Minibinder design against Bdellovibrio OsmC

This site on the osmotically inducible protein OsmC from Bdellovibrio posed a problem of mixed chemistry. It consisted mostly of loops, where prolines and other nonpolar residues lay among charged side chains and exposed backbone. A binder had to cover the nonpolar parts while compensating any polar groups it cut off from water.

Target sequence: MRAQVKRIDGHHFKFNVRGMEGDIDVTAPDQAPQGPTPKEMLLAALCCCTGTDVIDLMAKFQVQYDSFELEAKAPLTDKHPKVFSRIDLSYHLKGSSVDATQAVEAAKRSTHQYSGTAAMLSKACPIYYSVWVNDKKVAEDQVHFVSF

Starting minibinder, 94 residues: SKLSADDKKKLVFVYKYAEKYGADNVKNRYSSWLEQLFEKLGGNREDLSTTTKLEGNTLTITFKGKDKNGKDVTVKIIMTKKGDKIDIKLEINN

Predicted structure:
Amino acid sequence: MRAQVKRIDGHHFKFNVRGMEGDIDVTAPDQAPQGPTPKEMLLAALCCCTGTDVIDLMAKFQVQYDSFELEAKAPLTDKHPKVFSRIDLSYHLKGSSVDATQAVEAAKRSTHQYSGTAAMLSKACPIYYSVWVNDKKVAEDQVHFVSF
Amino acid sequence: SKLSADDKKKLVFVYKYAEKYGADNVKNRYSSWLEQLFEKLGGNREDLSTTTKLEGNTLTITFKGKDKNGKDVTVKIIMTKKGDKIDIKLEINN
Repeated sequence: MRAQVKRIDGHHFKFNVRGMEGDIDVTAPDQAPQGPTPKEMLLAALCCCTGTDVIDLMAKFQVQYDSFELEAKAPLTDKHPKVFSRIDLSYHLKGSSVDATQAVEAAKRSTHQYSGTAAMLSKACPIYYSVWVNDKKVAEDQVHFVSF
Repeated sequence: SKLSADDKKKLVFVYKYAEKYGADNVKNRYSSWLEQLFEKLGGNREDLSTTTKLEGNTLTITFKGKDKNGKDVTVKIIMTKKGDKIDIKLEINN
């Protein structure tokens, strides 16, 4: 596994992963940012990692849904190094026939067993998750991995 | 007096960023630049605490740290939207 990063100018970087490129930018506030911050990329990676598990498990469980979105939010500590003090992860499903119990089970299996990104980040700070079906919270819990 | 015209333009950008994305996202993206601003205002970046808070139409950036003489200082940059303009006030308390 390899990632390469080149500075473009200021604090704007391009990453390259096997020819797939993206932008990371923390340049001073004088124009619109050209990419997310490094910490925002960690949150996006968390969402995509656990999101992949949940999609696969919902397919296995035959959960029907019209849309599936994730959000991760994290405050930072005030002093350097500014780290996530916690991460709040939410799974959002919409659909007239969503089986909430099986959707929650999929999220639980990802956050307790399968998501390597969630496992790694959970060693750095507490991660709390919630599952929402049609804008109603149907579960909440904490990411928990037995010793790894 | 202490804020240059260029720094004020950048602070207006920071306000608009907070308005669109929230004060926590200002802290994430712009903490390094804000701390450099604190140094320009006579502060020392060692042991510096930086907080951001948006309440209504007012964004407050609070620096708690030491001045160049090692004395405790609190610096607040208070930005209030009034119509199409952003009023910027600087408060320094020792």

Nothing was measured; all structures and effects on binding were computed predictions. Each candidate was made from the running best, initially the starting design, and compared with it. Residues belong to the binder unless labelled as the target's.

1. With p.Phe13Leu/p.Lys27His, the candidate ranked far lower. Phe13, in the first helix, had rested against target Pro29 and Gln31. Lys27, in the second, had hydrogen-bonded to the backbone of target Leu76 and Thr77 and formed a salt bridge with target Asp78. Histidine, shorter and mostly neutral, probably could not replace it, although no reliable binding pose emerged to show this.

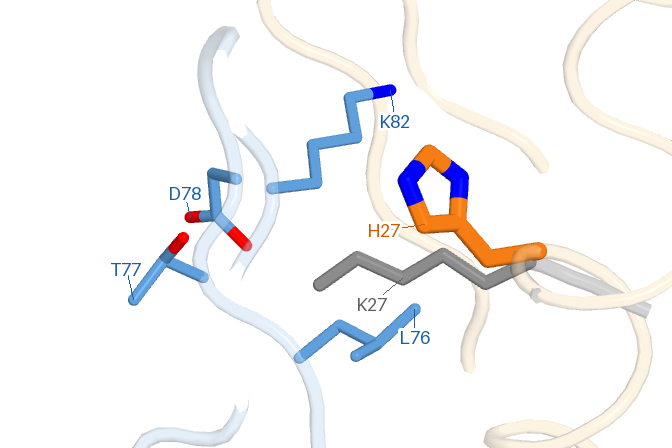
The change p.Lys27His beside target Leu76, Thr77, Asp78 and Lys82, with the old side chain gray, the new one orange and target residues blue. In every panel, a dashed line is a polar contact in that particular model; only those that persist from model to model count as bonds in the text.

2. The combination p.Lys10Leu/p.Asn25Glu/p.Tyr30His/p.Thr50Met was predicted to impair binding severely. Lys10 and Tyr30 had both met the loop around target Pro29, Asn25 had grazed target Glu40, and Thr50, in the first strand, had shared a backbone hydrogen bond with target Asp78. The candidate could not be placed with confidence, and no single change could be blamed.

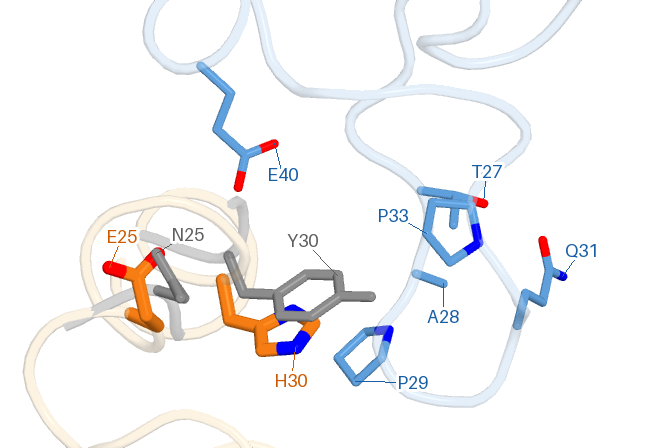
The changes p.Asn25Glu/p.Tyr30His near target Ala28, Pro29 and Glu40.

3. The modelled interaction got much weaker with p.Lys27His/p.Thr51Ser. Both original residues had contacted target Asp78, Lys27 through its charge and Thr51 by packing from the first strand. His27 again coincided with an uncertain pose, which suggested that lysine's reach and charge mattered.

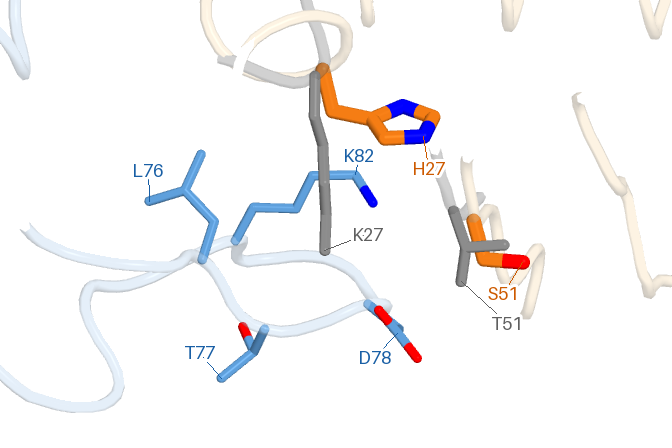
The changes p.Lys27His/p.Thr51Ser with target Leu76, Asp78 and Lys82.

4. The candidate carrying p.Tyr30Ser/p.Glu35Ile ranked much lower and had no dependable pose. From the second helix, Tyr30 had covered target Ala28 and Pro29, while Glu35 had hydrogen-bonded to target His80 and paired with target Lys82. Losing the ring, the carboxylate or both could have caused the drop.

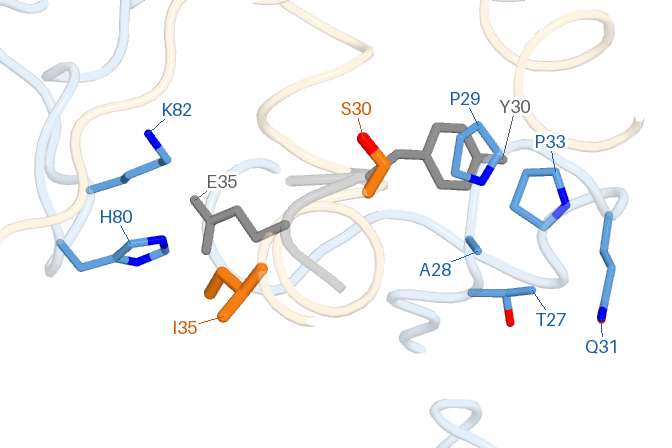
The changes p.Tyr30Ser/p.Glu35Ile with target Ala28, Pro29, His80 and Lys82.

5. The pair p.Asn28Asp/p.Thr51Ser was predicted to improve binding, and this candidate became the running best. In the second helix, Asp28 kept asparagine's hydrogen bond to target Thr37 and its contact with target Leu76, and also met target Lys39. That positive neighbour may have offset the repulsion from nearby target Glu40. Ser51 only brushed target Asp78, and its contribution was not isolated.

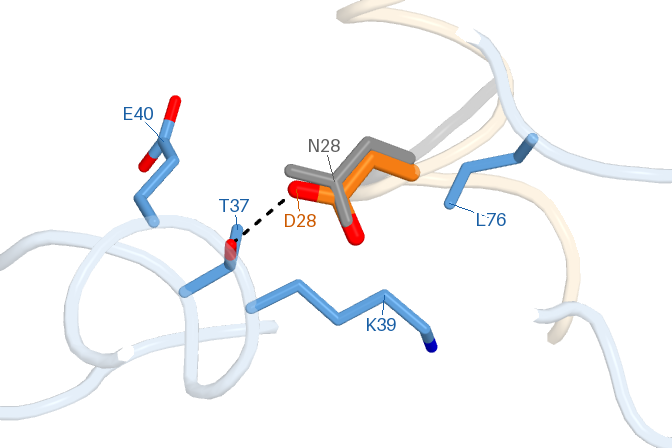
The change p.Asn28Asp among target Thr37, Lys39, Glu40 and Leu76.

6. With p.Phe13Lys/p.Lys27Ser, the modelled interaction got weaker. Lys13 still touched target Pro29 but lost target Asp30 and Gln31. Ser27, presumably too short, gave up the backbone hydrogen bond to target Leu76 and the salt bridge to target Asp78. Elsewhere, Arg29 gained a salt bridge to target Asp25, while Glu35 lost its own to target Lys82.

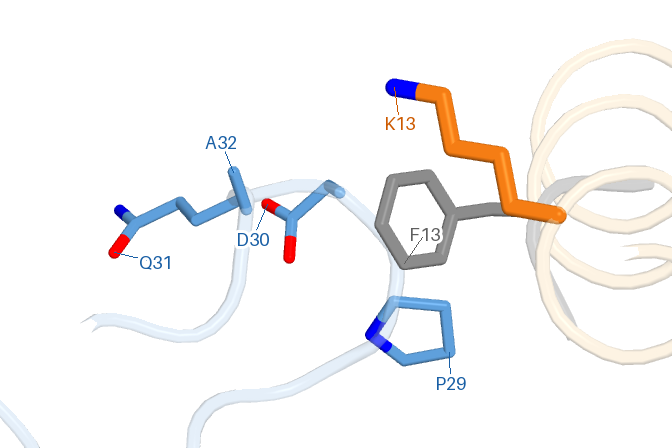
The change p.Phe13Lys beside target Pro29, Asp30 and Gln31.

7. The p.Asp24Arg/p.Asp28Ala candidate ranked far lower, with no trustworthy pose. Asp24, in the second helix, had only skimmed target Pro75, whereas Asp28 had hydrogen-bonded to target Thr37 beside target Lys39. An alanine side chain cannot make that bond, which was a plausible cause, though arginine's bulk and reversed charge could also have contributed.

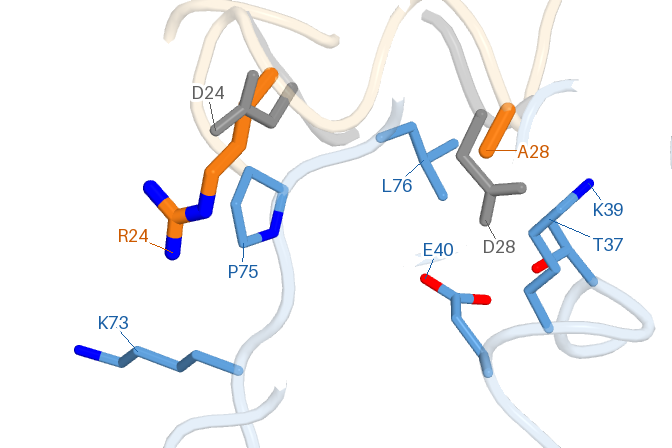
The changes p.Asp24Arg/p.Asp28Ala laid onto the earlier pose, near target Thr37, Lys39, Pro75 and Leu76.

8. Introducing p.Arg29Leu/p.Ser31Tyr into the second helix was predicted to impair binding. Arg29 had hydrogen-bonded to the backbone of target Asp25 and Gly35, lain against target Pro33 and Thr37, and paired with target Glu40; leucine scarcely reached this patch. Tyr31 added a hydrogen bond to target Lys39, but the binder shifted and Lys27 lost its packing against target Leu76 and Lys82. The new contacts apparently did not make up for those lost.

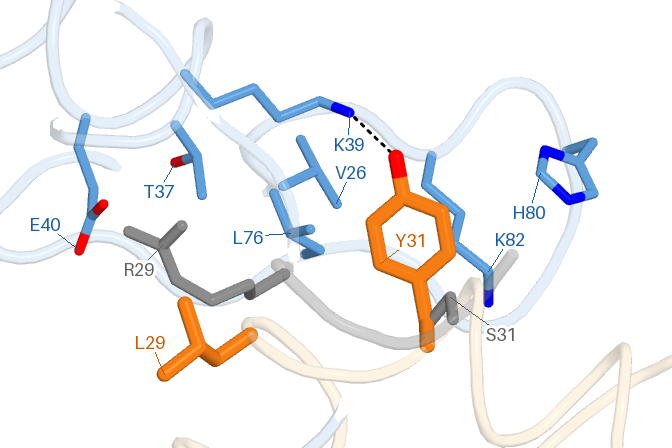
The changes p.Arg29Leu/p.Ser31Tyr with target Thr37, Lys39, Glu40, His80 and Lys82.

9. The modelled interaction became far weaker with p.Lys10Tyr/p.Arg29Trp. Lys10, in the first helix, had lain along target Pro29 and Asp30, and Arg29 had reached target Pro33, Thr37 and Glu40. Rigid rings may have fitted poorly where flexible chains had been, but the pose was too uncertain to tell.

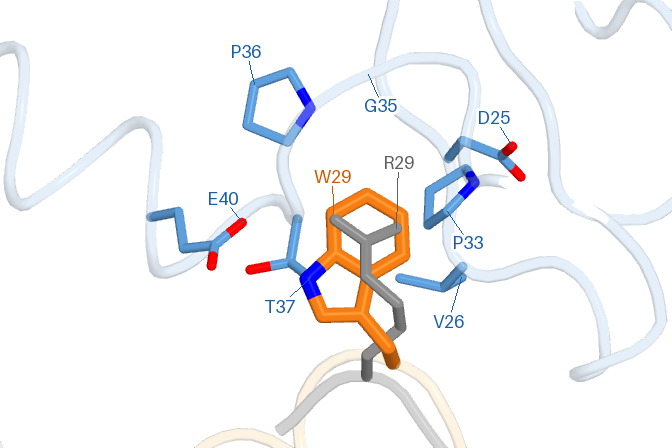
The change p.Arg29Trp laid onto the earlier pose, near target Asp25, Pro33, Thr37 and Glu40.

10. With p.Phe13Asn/p.Asp28Glu/p.Arg29His/p.Leu48Phe, the candidate ranked much lower and could not be placed reliably. Asp28 and Arg29 had both engaged target Thr37, so lengthening one while shortening the other may have spoiled the fit. Phe13 had covered target Pro29 and Leu48, in a loop, had grazed target Asp78 and Lys79; their share remained unknown.

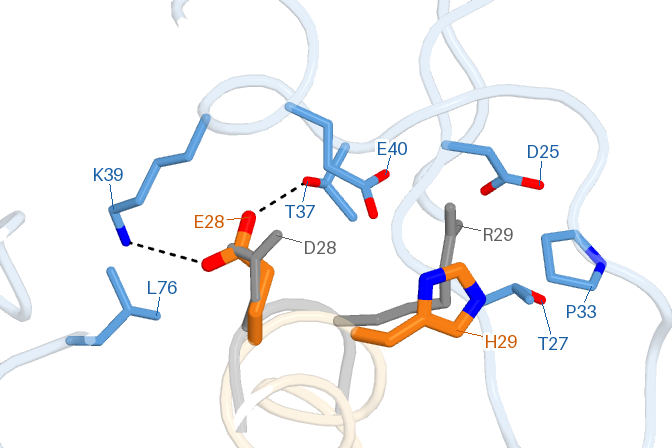
The changes p.Asp28Glu/p.Arg29His around target Pro33, Thr37, Lys39 and Glu40.

11. The candidate with p.Ser31Glu/p.Ser32Tyr ranked lower. Where serine had simply touched target Lys82, Glu31 formed a salt bridge with it and a hydrogen bond to target His80. Tyr32 newly reached target His11 and Val26. However, Phe13 lost target Gln31, Trp33 lost target Ala28, and Asp6 approached the like charge of target Asp30, perhaps outweighing the gains.

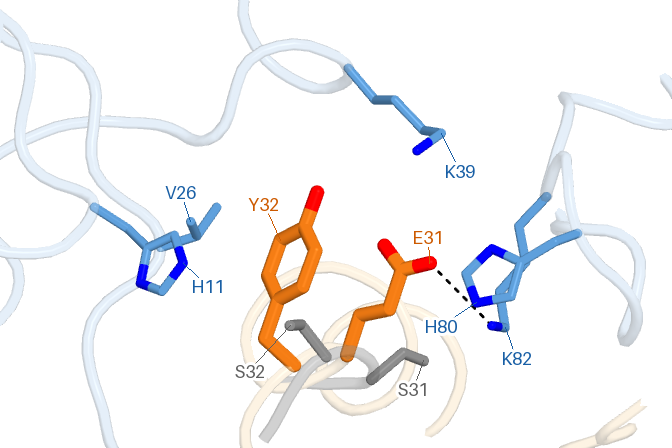
The changes p.Ser31Glu/p.Ser32Tyr with target His11, Val26, His80 and Lys82.

12. In the first strand, p.Thr50Tyr/p.Ser51Tyr was predicted to impair binding greatly. Tyr50 kept the backbone hydrogen bond to target Asp78 and met target Lys82, which Ser31 no longer touched. Tyr51 made fuller contact with target Asp78 than serine had. These contacts did not explain so large a drop.

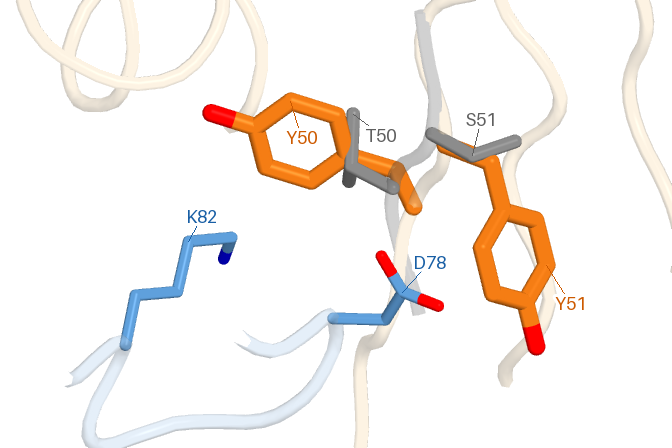
The changes p.Thr50Tyr/p.Ser51Tyr beside target Asp78 and Lys82.

13. After p.Phe13Val/p.Thr50Asn, the modelled interaction was essentially unchanged, and neither change was kept. Val13 retained only target Pro29 among phenylalanine's partners, suggesting that the ring was dispensable. Asn50 preserved the bond to target Asp78, which ran between backbones and did not use threonine's side chain.

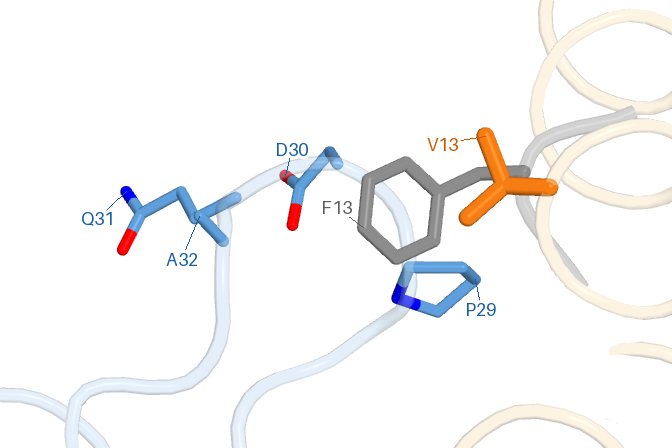
The change p.Phe13Val near target Pro29, Asp30 and Gln31.

14. The set p.Tyr30Val/p.Trp33Leu/p.Leu48Glu/p.Ser51Phe ranked far lower and gave no credible pose. Tyr30 and Trp33 had together covered target Ala28 and Pro29, whereas Leu48 and Ser51 had made only glancing contact around target Asp78. Aromatic faces suit proline, so losing both rings was a likely, though unisolated, cause.

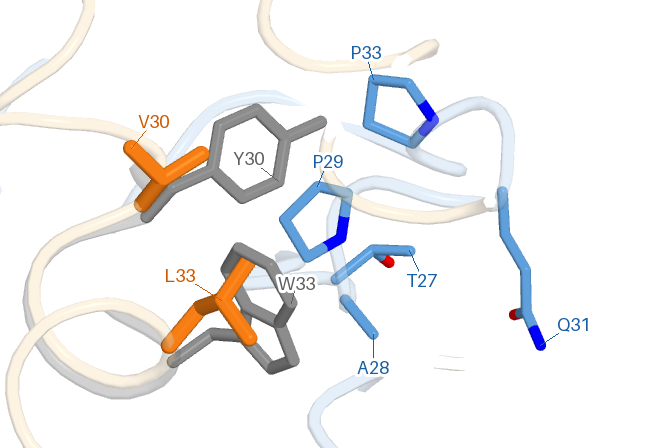
The changes p.Tyr30Val/p.Trp33Leu with target Thr27, Ala28 and Pro29.

15. With p.Thr50Lys/p.Ser51Ile, the modelled interaction got much weaker. Thr50 and Ser51 had sat by target Asp78, and the candidate's placement was uncertain. Together with candidate 12, this suggested that the strand tolerated larger side chains at both positions poorly.

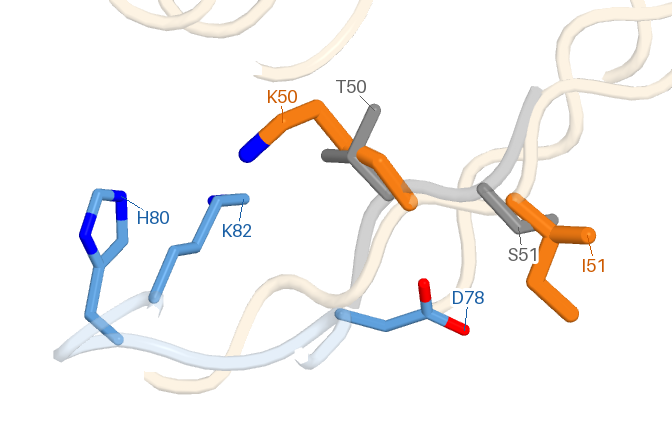
The changes p.Thr50Lys/p.Ser51Ile laid onto the earlier pose, beside target Asp78, His80 and Lys82.

16. The p.Arg29Met/p.Ser31Thr candidate ranked higher and became the running best. Met29 gave up arginine's hydrogen bonds and salt bridge but kept target Pro33 and Thr37 and added target Val26. Its unbranched nonpolar chain may have reached where leucine's had not. Thr31 stayed against target Lys82. Elsewhere, Asp24 hydrogen-bonded to the backbone of target Leu76, Asn25 bonded to target Glu40 and Tyr30 met target Thr27, while Phe13 lost target Gln31 and Glu35 lost its salt bridge. Neither change could be credited alone.

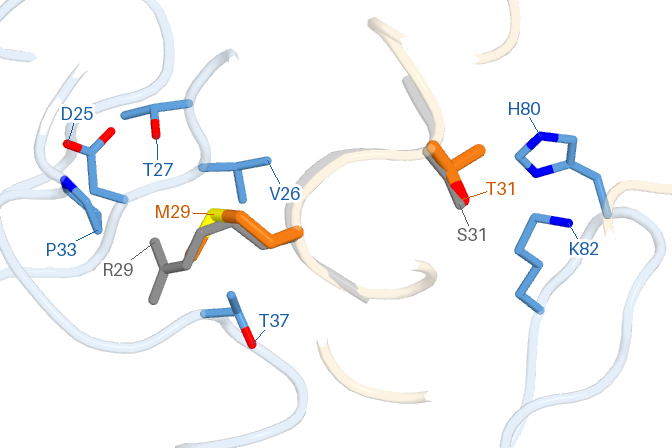
The changes p.Arg29Met/p.Ser31Thr with target Val26, Pro33, Thr37 and Lys82.

17. Together, p.Phe13Leu/p.Asn25Ser/p.Val73Ile/p.Met79Leu were predicted to improve binding and were carried forward. Leu13 touched target Asp30 as well as target Pro29, while Ser25 lost the hydrogen bond to target Glu40. Positions 73 and 79, in the third strand, had no lasting target contact before or after. The contacts explained little of the gain, which may have involved the binder's own packing.

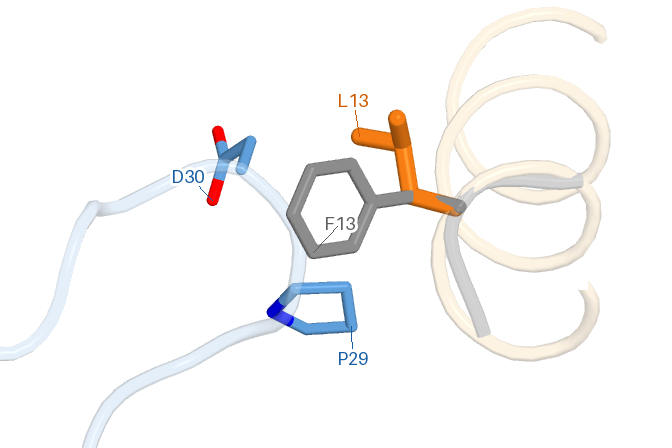
The change p.Phe13Leu beside target Pro29 and Asp30.

Candidate 17 was the overall best. It ranked far higher than the start, had a confidently predicted interface, and carried p.Phe13Leu/p.Asn25Ser/p.Asn28Asp/p.Arg29Met/p.Ser31Thr/p.Thr51Ser/p.Val73Ile/p.Met79Leu.

Final sequence: SKLSADDKKKLVLVYKYAEKYGADSVKDMYTSWLEQLFEKLGGNREDLSTSTKLEGNTLTITFKGKDKNGKDITVKIILTKKGDKIDIKLEINN

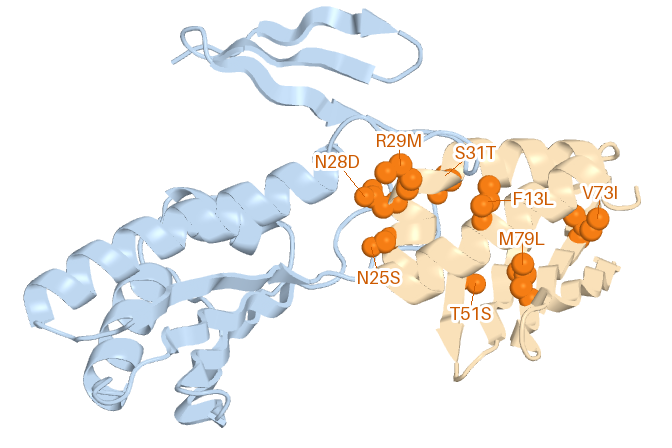
The whole final complex, with the target pale blue, the binder pale orange and side chains that differ from the start as orange spheres.

Because changes always came in groups, preferences at single positions remained inferences. The predictions favored an interface carried by the second helix: a long cation at 27 for target Asp78 and the backbone of target Leu76, aspartate at 28 for target Thr37 and Lys39, and a flexible, unbranched chain such as methionine at 29 for target Val26 and Pro33. They favored aromatic rings at 30 and 33 over target Ala28 and Pro29, supported by Lys10 and nonpolar residues at 13 and 14. A small residue at 31 by target Lys82, Glu35 by target His80, and the backbone bond from position 50 to target Asp78 completed the site. They disfavored candidates that shortened Lys27, replaced Tyr30, put rings at 29, or added bulk at 31 and 32 or at 50 and 51, even where new contacts appeared.